# Supplementary Note: Mutations in a Minibinder against a Response Regulator Receiver Domain

The target is a response regulator receiver domain-containing protein from Thalassobaculum.

Target sequence: MTKICLVEDDPDLRENLAVVLGRADYDVRTASNGVHAIPMLLDWRPDMVVCDMLMPDGEGFEVLRSVQSTLPDTSFVMMSGAIGEVADVLEAARLLGADAILRKPFTPDELLETLARLRNQARTAVNVSAT

Starting minibinder: HKLTDEERYEKAKELVKKYAKNKDSGLYAGTIFVGYFMVFDKGLKKEVLEELVEEIVKNIKDEEKRKKFKEAVKKAAKTKDFKTFEKEADKILN

Predicted starting complex, target first:
Amino acid sequence: MTKICLVEDDPDLRENLAVVLGRADYDVRTASNGVHAIPMLLDWRPDMVVCDMLMPDGEGFEVLRSVQSTLPDTSFVMMSGAIGEVADVLEAARLLGADAILRKPFTPDELLETLARLRNQARTAVNVSAT
Amino acid sequence: HKLTDEERYEKAKELVKKYAKNKDSGLYAGTIFVGYFMVFDKGLKKEVLEELVEEIVKNIKDEEKRKKFKEAVKKAAKTKDFKTFEKEADKILN
Repeated sequence: MTKICLVEDDPDLRENLAVVLGRADYDVRTASNGVHAIPMLLDWRPDMVVCDMLMPDGEGFEVLRSVQSTLPDTSFVMMSGAIGEVADVLEAARLLGADAILRKPFTPDELLETLARLRNQARTAVNVSAT
Repeated sequence: HKLTDEERYEKAKELVKKYAKNKDSGLYAGTIFVGYFMVFDKGLKKEVLEELVEEIVKNIKDEEKRKKFKEAVKKAAKTKDFKTFEKEADKILN
């Protein structure tokens, strides 16, 4: 069962996304901020992280930096709403190492398609590395 | 699939150029983009940061604003304080 850490400070959205992921047979743990997420990442070592960029003080990028430093096999999805020219923030996340971007609002299907793609890419990367 | 550092930095430079030439909020958007790299990129080299900053600076016509902007960048590169940089950049450019 693929392990997902969901980092989202909105309690209603966090619960709704956790339900969507649980119904898709993911093993989901949630955090409301980066301070709680980072210790969980180090201990639980999820296969994927889905993290809200719009947390205060760049906290989403702190989570991204932690994953890149300590969890090289973990895929990272950054969620973001619009800020001025939305491309600025999302492209920064991608160029700083996020594996995928989800622009809010997104549908459950868009979330699940993104995660399935990353899971398949991780399987392919493992096979290439083994040769 | 995964970009090399060189590829990431060339794409970043292209995006900054594009935003810095756009009227209205484009220069500010490009500045925020540079701020994310400056604060959060693991291993960003000084010469690459200087190239990104120059793409913003050459579109700032006021010499006092250029000076203040370069000071804000130098401070943020040291402190890694994105929030303060964002506020200072907003004051300088808007």

No binding was measured for any design described here; the structures and the effects of the mutations alike are the output of a structure prediction model.

## R8D, Y19F and F40A

This design carries three mutations: R8D and Y19F in the binder's first helix, and F40A in its second. Predicted binding is reduced, and the starting sequence remains the baseline. Neither sequence is placed on the target with confidence, so no contacts can be compared. The mutations reverse a charge, remove a tyrosine hydroxyl and shrink an aromatic ring to a methyl group. Loss of the large nonpolar surface at 40 may contribute, but the three effects cannot be separated.

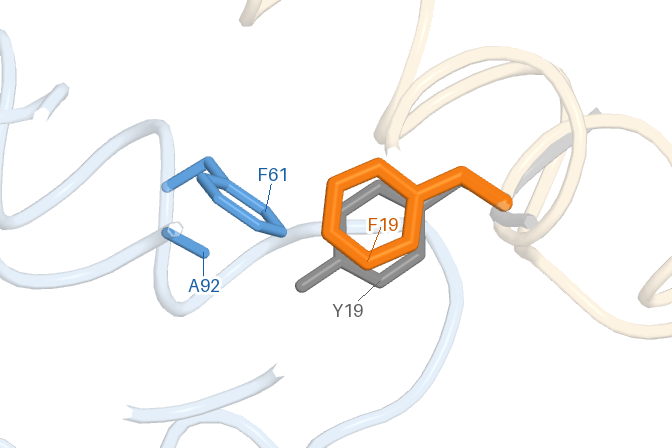
Close-up of the binder mutation Y19F, with the old side chain in gray, the new one in orange and target residues F61 and A92 in blue. Throughout, dashed lines are the polar contacts of just the one model drawn; the text follows the consensus of the predictions, so the two can differ.

## Y36M and F40I

Both mutations lie in the binder's second helix, and each replaces an aromatic side chain with a flexible or branched aliphatic one. The design is a poorer predicted binder than the baseline, which stays as it was. Again the model gives no dependable placement before or after. Both new residues are still nonpolar, so hydrophobicity alone does not seem to be enough; the lost aromatic character may matter.

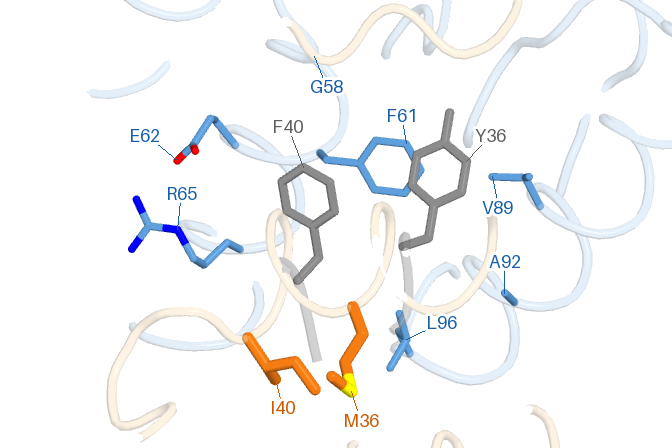
Close-up of the binder mutations Y36M and F40I, with target residues G58, F61, E62, R65, V89, A92 and L96.

## F33K and F37W

Here the second helix receives a lysine in place of F33 and a tryptophan in place of F37. Predicted affinity is lower, and neither mutation is kept. With no reliable pose on either side of the comparison, the contacts offer no explanation. One possibility is that lysine places a charge where a nonpolar ring had been. Tryptophan keeps the aromatic character but is bulkier, and its own effect is unknown.

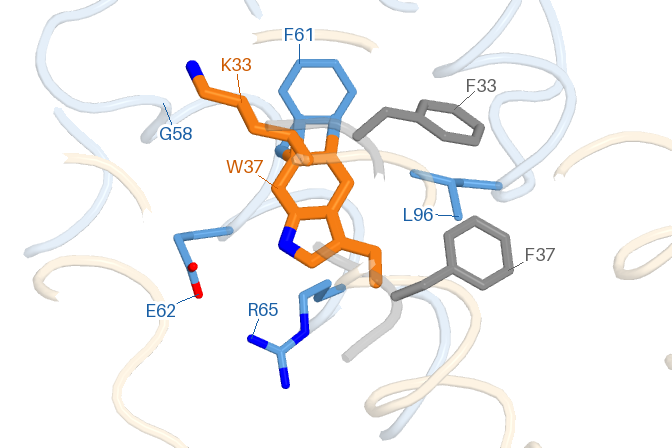
Close-up of the binder mutations F33K and F37W, with target residues G58, F61, E62, R65 and L96.

## H1K and K42G

H1K changes the binder's first residue, and K42G alters the loop after the second helix. Predicted binding is reduced relative to the baseline, which is retained. No confident interface is available for either sequence. Glycine removes the lysine's positive charge and makes the loop more flexible, which may be unfavorable, but H1K was introduced at the same time and could equally be responsible.

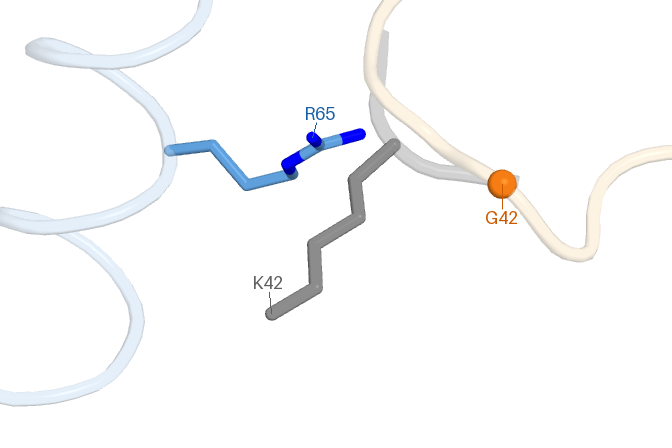
Close-up of the binder mutation K42G, with target residue R65.

## K11Y, Y36F and F40Y

K11Y exchanges a charged side chain for an aromatic one in the first helix, while Y36F removes a hydroxyl from the second helix and F40Y adds one. The result is a poorer predicted binder, so all three mutations are dropped. The interface is still unresolved in the model. Losing the positive charge at 11 may be one cost, though this design cannot show which mutation is at fault.

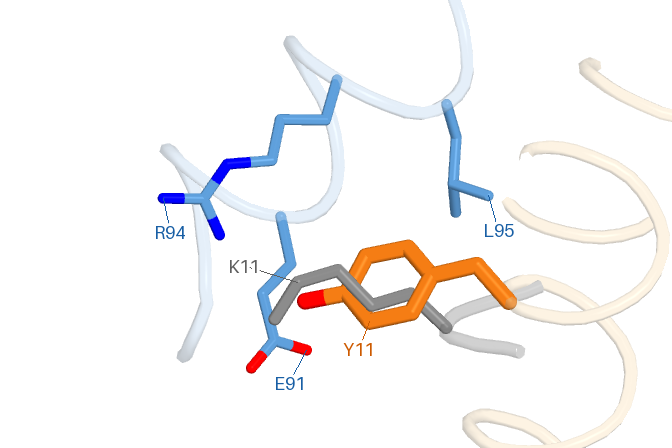
Close-up of the binder mutation K11Y, with target residues E91, R94 and L95.

## R8I and D41L

R8I, in the first helix, and D41L, in the loop after the second, each replace a charged side chain with an aliphatic one. Predicted affinity is lower than for the baseline, which does not change. Contacts cannot be assigned with confidence in either case. The shared feature is the loss of charge, which may weaken polar interactions or solubility at the binder's surface; that remains an inference.

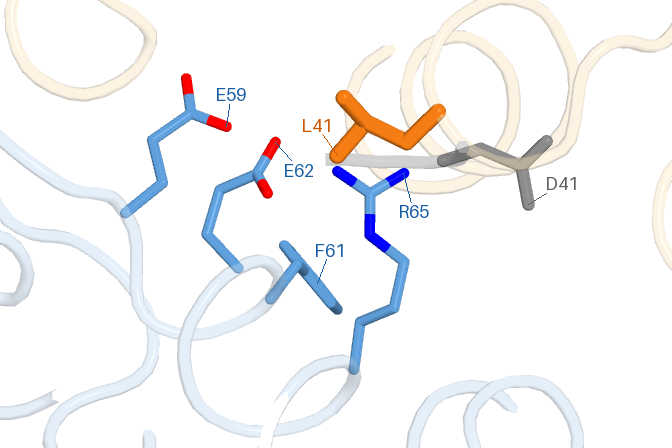
Close-up of the binder mutation D41L, with target residues E59, F61, E62 and R65.

## Y36F and F40E

In the second helix, Y36F removes a hydroxyl and F40E replaces an aromatic ring with a negatively charged carboxylate. Predicted binding is reduced, and the baseline is unchanged. The model still does not settle on a placement. Glutamate lacks the nonpolar surface of phenylalanine, a plausible reason for the decline, although Y36F may also take part.

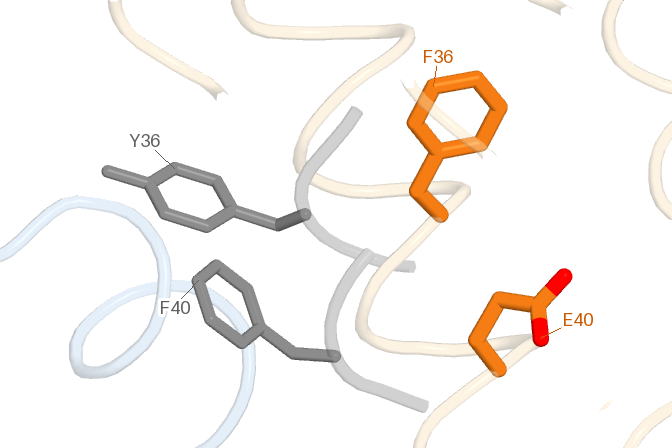
Close-up of the binder mutations Y36F and F40E, with no target residue close enough to be drawn.

## F40V and K42R

F40V shortens a nonpolar side chain at the end of the second helix, and K42R keeps the positive charge in the following loop. This design, too, is a poorer predicted binder, and neither mutation is carried forward. No trustworthy contacts exist to compare. Valine is nonpolar but much smaller than phenylalanine, so lost surface may again be involved; the conservative change at 42 cannot be ruled out.

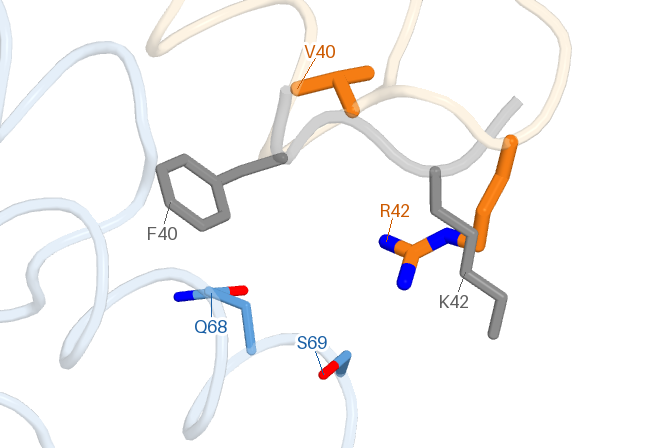
Close-up of the binder mutations F40V and K42R, with target residues Q68 and S69.

## F40Y and E86K

F40Y adds a hydroxyl to the ring in the second helix, and E86K reverses a charge in the fifth. Predicted binding is improved, and both mutations enter the baseline. The interface is now resolved: Y40 lies against the target's G58, F61 and E62, and its side chain hydrogen-bonds to the backbone of G58. K86 makes no lasting contact. Tyrosine plausibly suits this mixed surface because it is both aromatic and polar. Still, F40Y also occurred in a design that fell short, and E86K was not tested alone, so the credit stays shared.

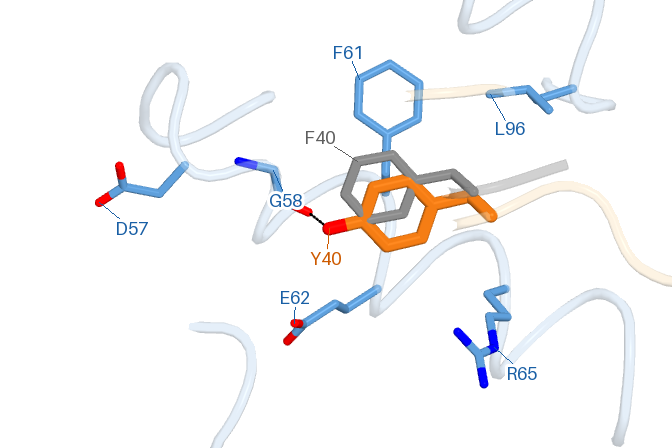
Close-up of the binder mutation F40Y, with target residues D57, G58, F61, E62, R65 and L96.

## F37L and K80I

F37L replaces an aromatic side chain in the second helix with a smaller aliphatic one, and K80I puts a nonpolar residue in a loop. Predicted binding is greatly reduced, and the baseline keeps F37 and K80. In the baseline, F37 rests against the target's L95 and L96, while K80 has no lasting contact. The confident pose is lost in the new design. Leucine may cover this leucine-rich patch less well than phenylalanine, but K80I could also contribute.

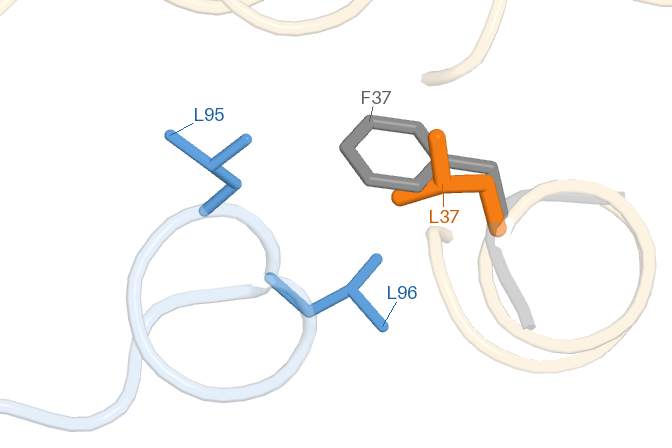
Close-up of the binder mutation F37L, with target residues L95 and L96.

## Y36L, F82Y and K86E

Y36L lies in the second helix; F82Y and K86E lie in the fifth. The design is a far poorer predicted binder, and none of the mutations is kept. Before the change, Y36 lies against the target's F61 and V89, F82 makes a faint contact with P56, and K86 has no steady partner. Afterward the model no longer places the binder reliably. K86E returns a negative charge to a position near the target's acidic loop, a possible source of repulsion, but the three mutations are not separated.

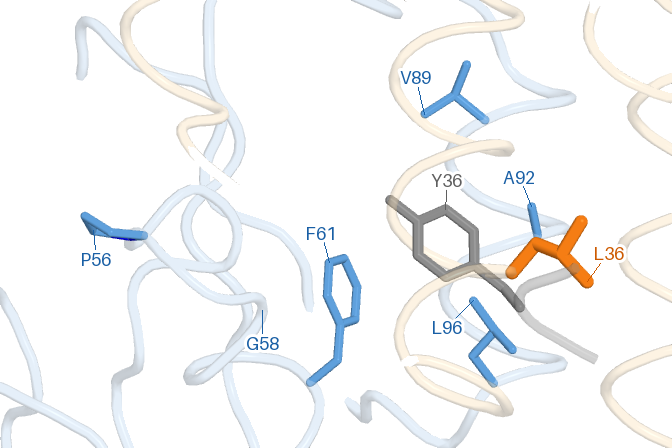
Close-up of the binder mutation Y36L, with target residues P56, G58, F61, V89, A92 and L96.

## F33N, Y36L and G43N

F33N and Y36L change the second helix, and G43N changes the loop beyond it. Predicted affinity is much higher, and all three mutations join the baseline. F33 had rested against A92 and L95; N33 makes only light contact with D88, V89 and A92. L36 keeps the contact with F61 but not the one with V89, and residue 43 touches nothing steadily in either form. Elsewhere, F37 gains contact with A92, and Y40 gains contact with L96 and a hydrogen bond to E62. K2 loses its salt bridge with D99, and I32 its contact with V86. Smaller side chains at 33 and 36 may let the neighboring aromatics settle more closely, but the gain belongs to the combination.

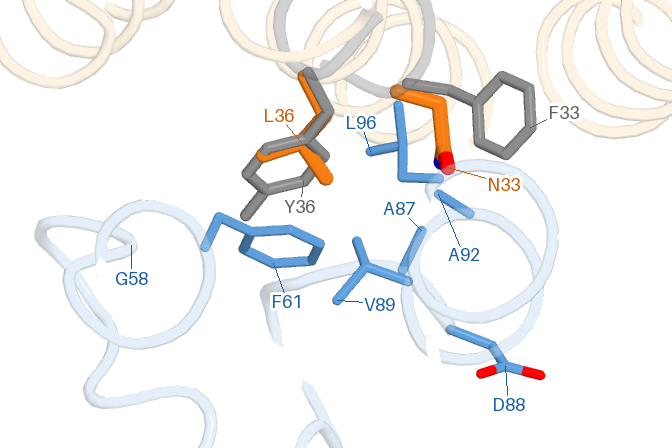
Close-up of the binder mutations F33N and Y36L, with target residues G58, F61, A87, D88, V89, A92 and L96.

## L15F and D41E

L15F enlarges a nonpolar side chain in the first helix, and D41E lengthens an acidic one in the loop after the second. Predicted binding falls sharply, and the baseline stands. There, L15 lies against the target's E91 and D41 against L96; in the new design no confident interface remains. Both mutations preserve the general chemistry while adding size, so a tight fit at one or both positions is a reasonable inference.

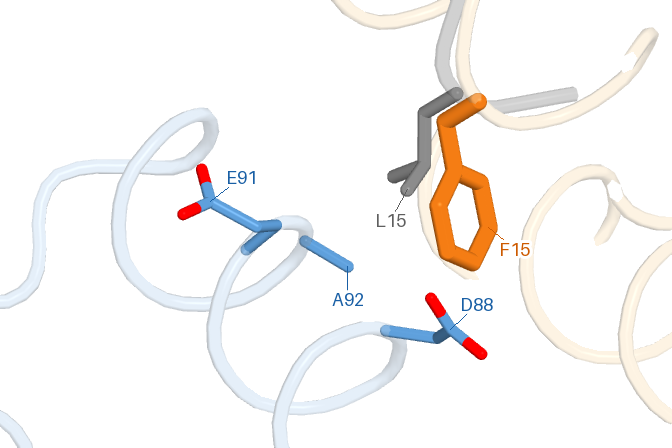
Close-up of the binder mutation L15F, with target residues D88, E91 and A92.

## G30A and L52M

G30A is in the second helix and L52M in the third. Predicted binding is essentially unchanged, and the baseline is left as it was. Neither position has a steady target contact before or after mutation. Both substitutions are modest in size and remain nonpolar, consistent with the lack of effect.

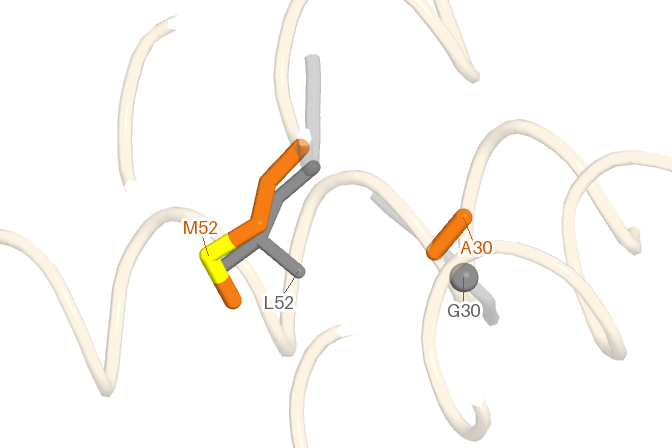
Close-up of the binder mutations G30A and L52M, with no target residue close enough to be drawn.

## K18R, Y40K and K86Y

K18R conserves a positive charge in the first helix, Y40K replaces the second-helix tyrosine with lysine, and K86Y replaces a fifth-helix lysine with tyrosine. The design is a much poorer predicted binder, and the baseline retains all three original residues. In that baseline, Y40 lies against F61, E62, R65 and L96 and hydrogen-bonds to E62, while K86 rests against M55 and P56. K18 has no lasting contact. These interactions are no longer confidently modeled. Lysine cannot supply tyrosine's aromatic surface, a likely cost, though K86Y may add to it.

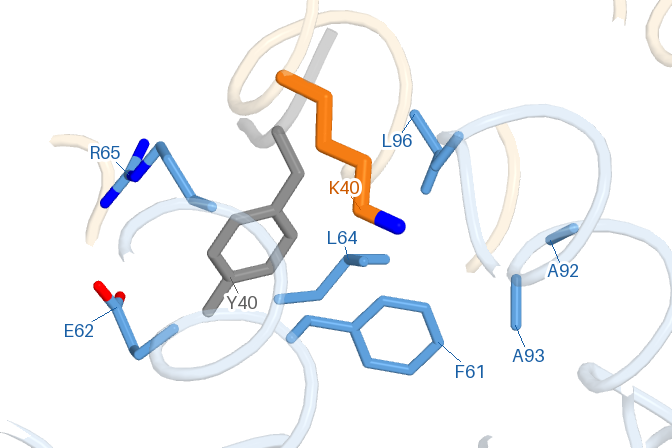
Close-up of the binder mutation Y40K, with target residues F61, E62, L64, R65, A92, A93 and L96.

## Y9Q and F85Y

Y9Q replaces an aromatic residue with a polar one in the first helix, and F85Y adds a hydroxyl in the fifth. Predicted binding is improved, and both mutations are adopted. Neither position touches the target steadily before or after. Nearby, R8 now rests against L95 but loses its hydrogen bond to that residue's backbone, and D41 loses contact with L96. These mixed changes do not explain the gain.

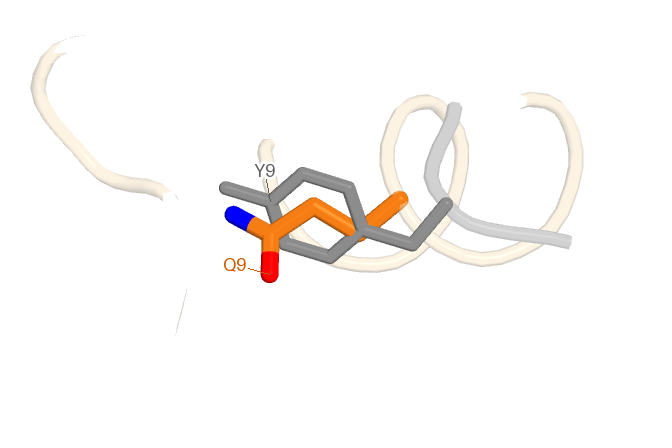
Close-up of the binder mutation Y9Q, with no target residue close enough to be drawn.

## The final design

The last baseline is the best design overall, and a far better predicted binder than the starting sequence. It combines Y9Q, F33N, Y36L, F40Y, G43N, F85Y and E86K.

Final minibinder: HKLTDEERQEKAKELVKKYAKNKDSGLYAGTINVGLFMVYDKNLKKEVLEELVEEIVKNIKDEEKRKKFKEAVKKAAKTKDFKTYKKEADKILN

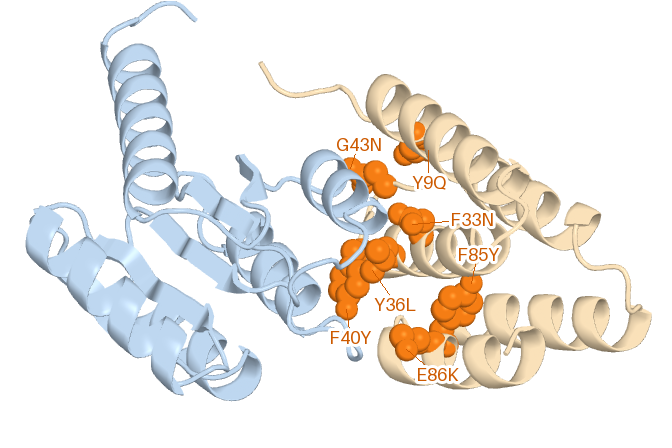
The whole final complex, with the target in pale blue, the binder in pale orange and the side chains that differ from the start as orange spheres.

## What this target wants from a binder

The predictions favor a second helix that covers the target's nonpolar patch around F61, A92, L95 and L96 while respecting the charged residues beside it. Position 40 carries much of this contact. Tyrosine is the favored choice, meeting F61, E62, R65 and L96 and hydrogen-bonding to E62; designs with alanine, isoleucine, valine, glutamate or lysine there all fared worse. Tyrosine is not sufficient by itself, since one design containing it also declined. Position 37 favors phenylalanine, against A92, L95 and L96; designs with tryptophan or leucine lost ground. Leucine at 36 and asparagine at 33 work in the final combination, but leucine also appeared in a much poorer design, so its value depends on context or partners.

From the first helix, Y19 hydrogen-bonds to the backbone of D88, which phenylalanine's side chain cannot do. R8 and K11 rest against L95, and L15 against E91. Replacements at all four positions appeared only in poorer designs, always alongside other mutations.

The fifth helix faces the target's loop around P56, D57 and G58. K83 forms a salt bridge with D57, F82 lies against D57 and G58, and K86 rests against P56. A lysine at 86 is favored over glutamate or tyrosine, though neither was tested alone.

The predictions advise against small, aliphatic or charged replacements at 40, changes to F37, and added bulk at L15. Positions without target contact are safer places to vary, but they are not always neutral: the changes at 9 and 85 accompanied a predicted gain that the contacts leave unexplained.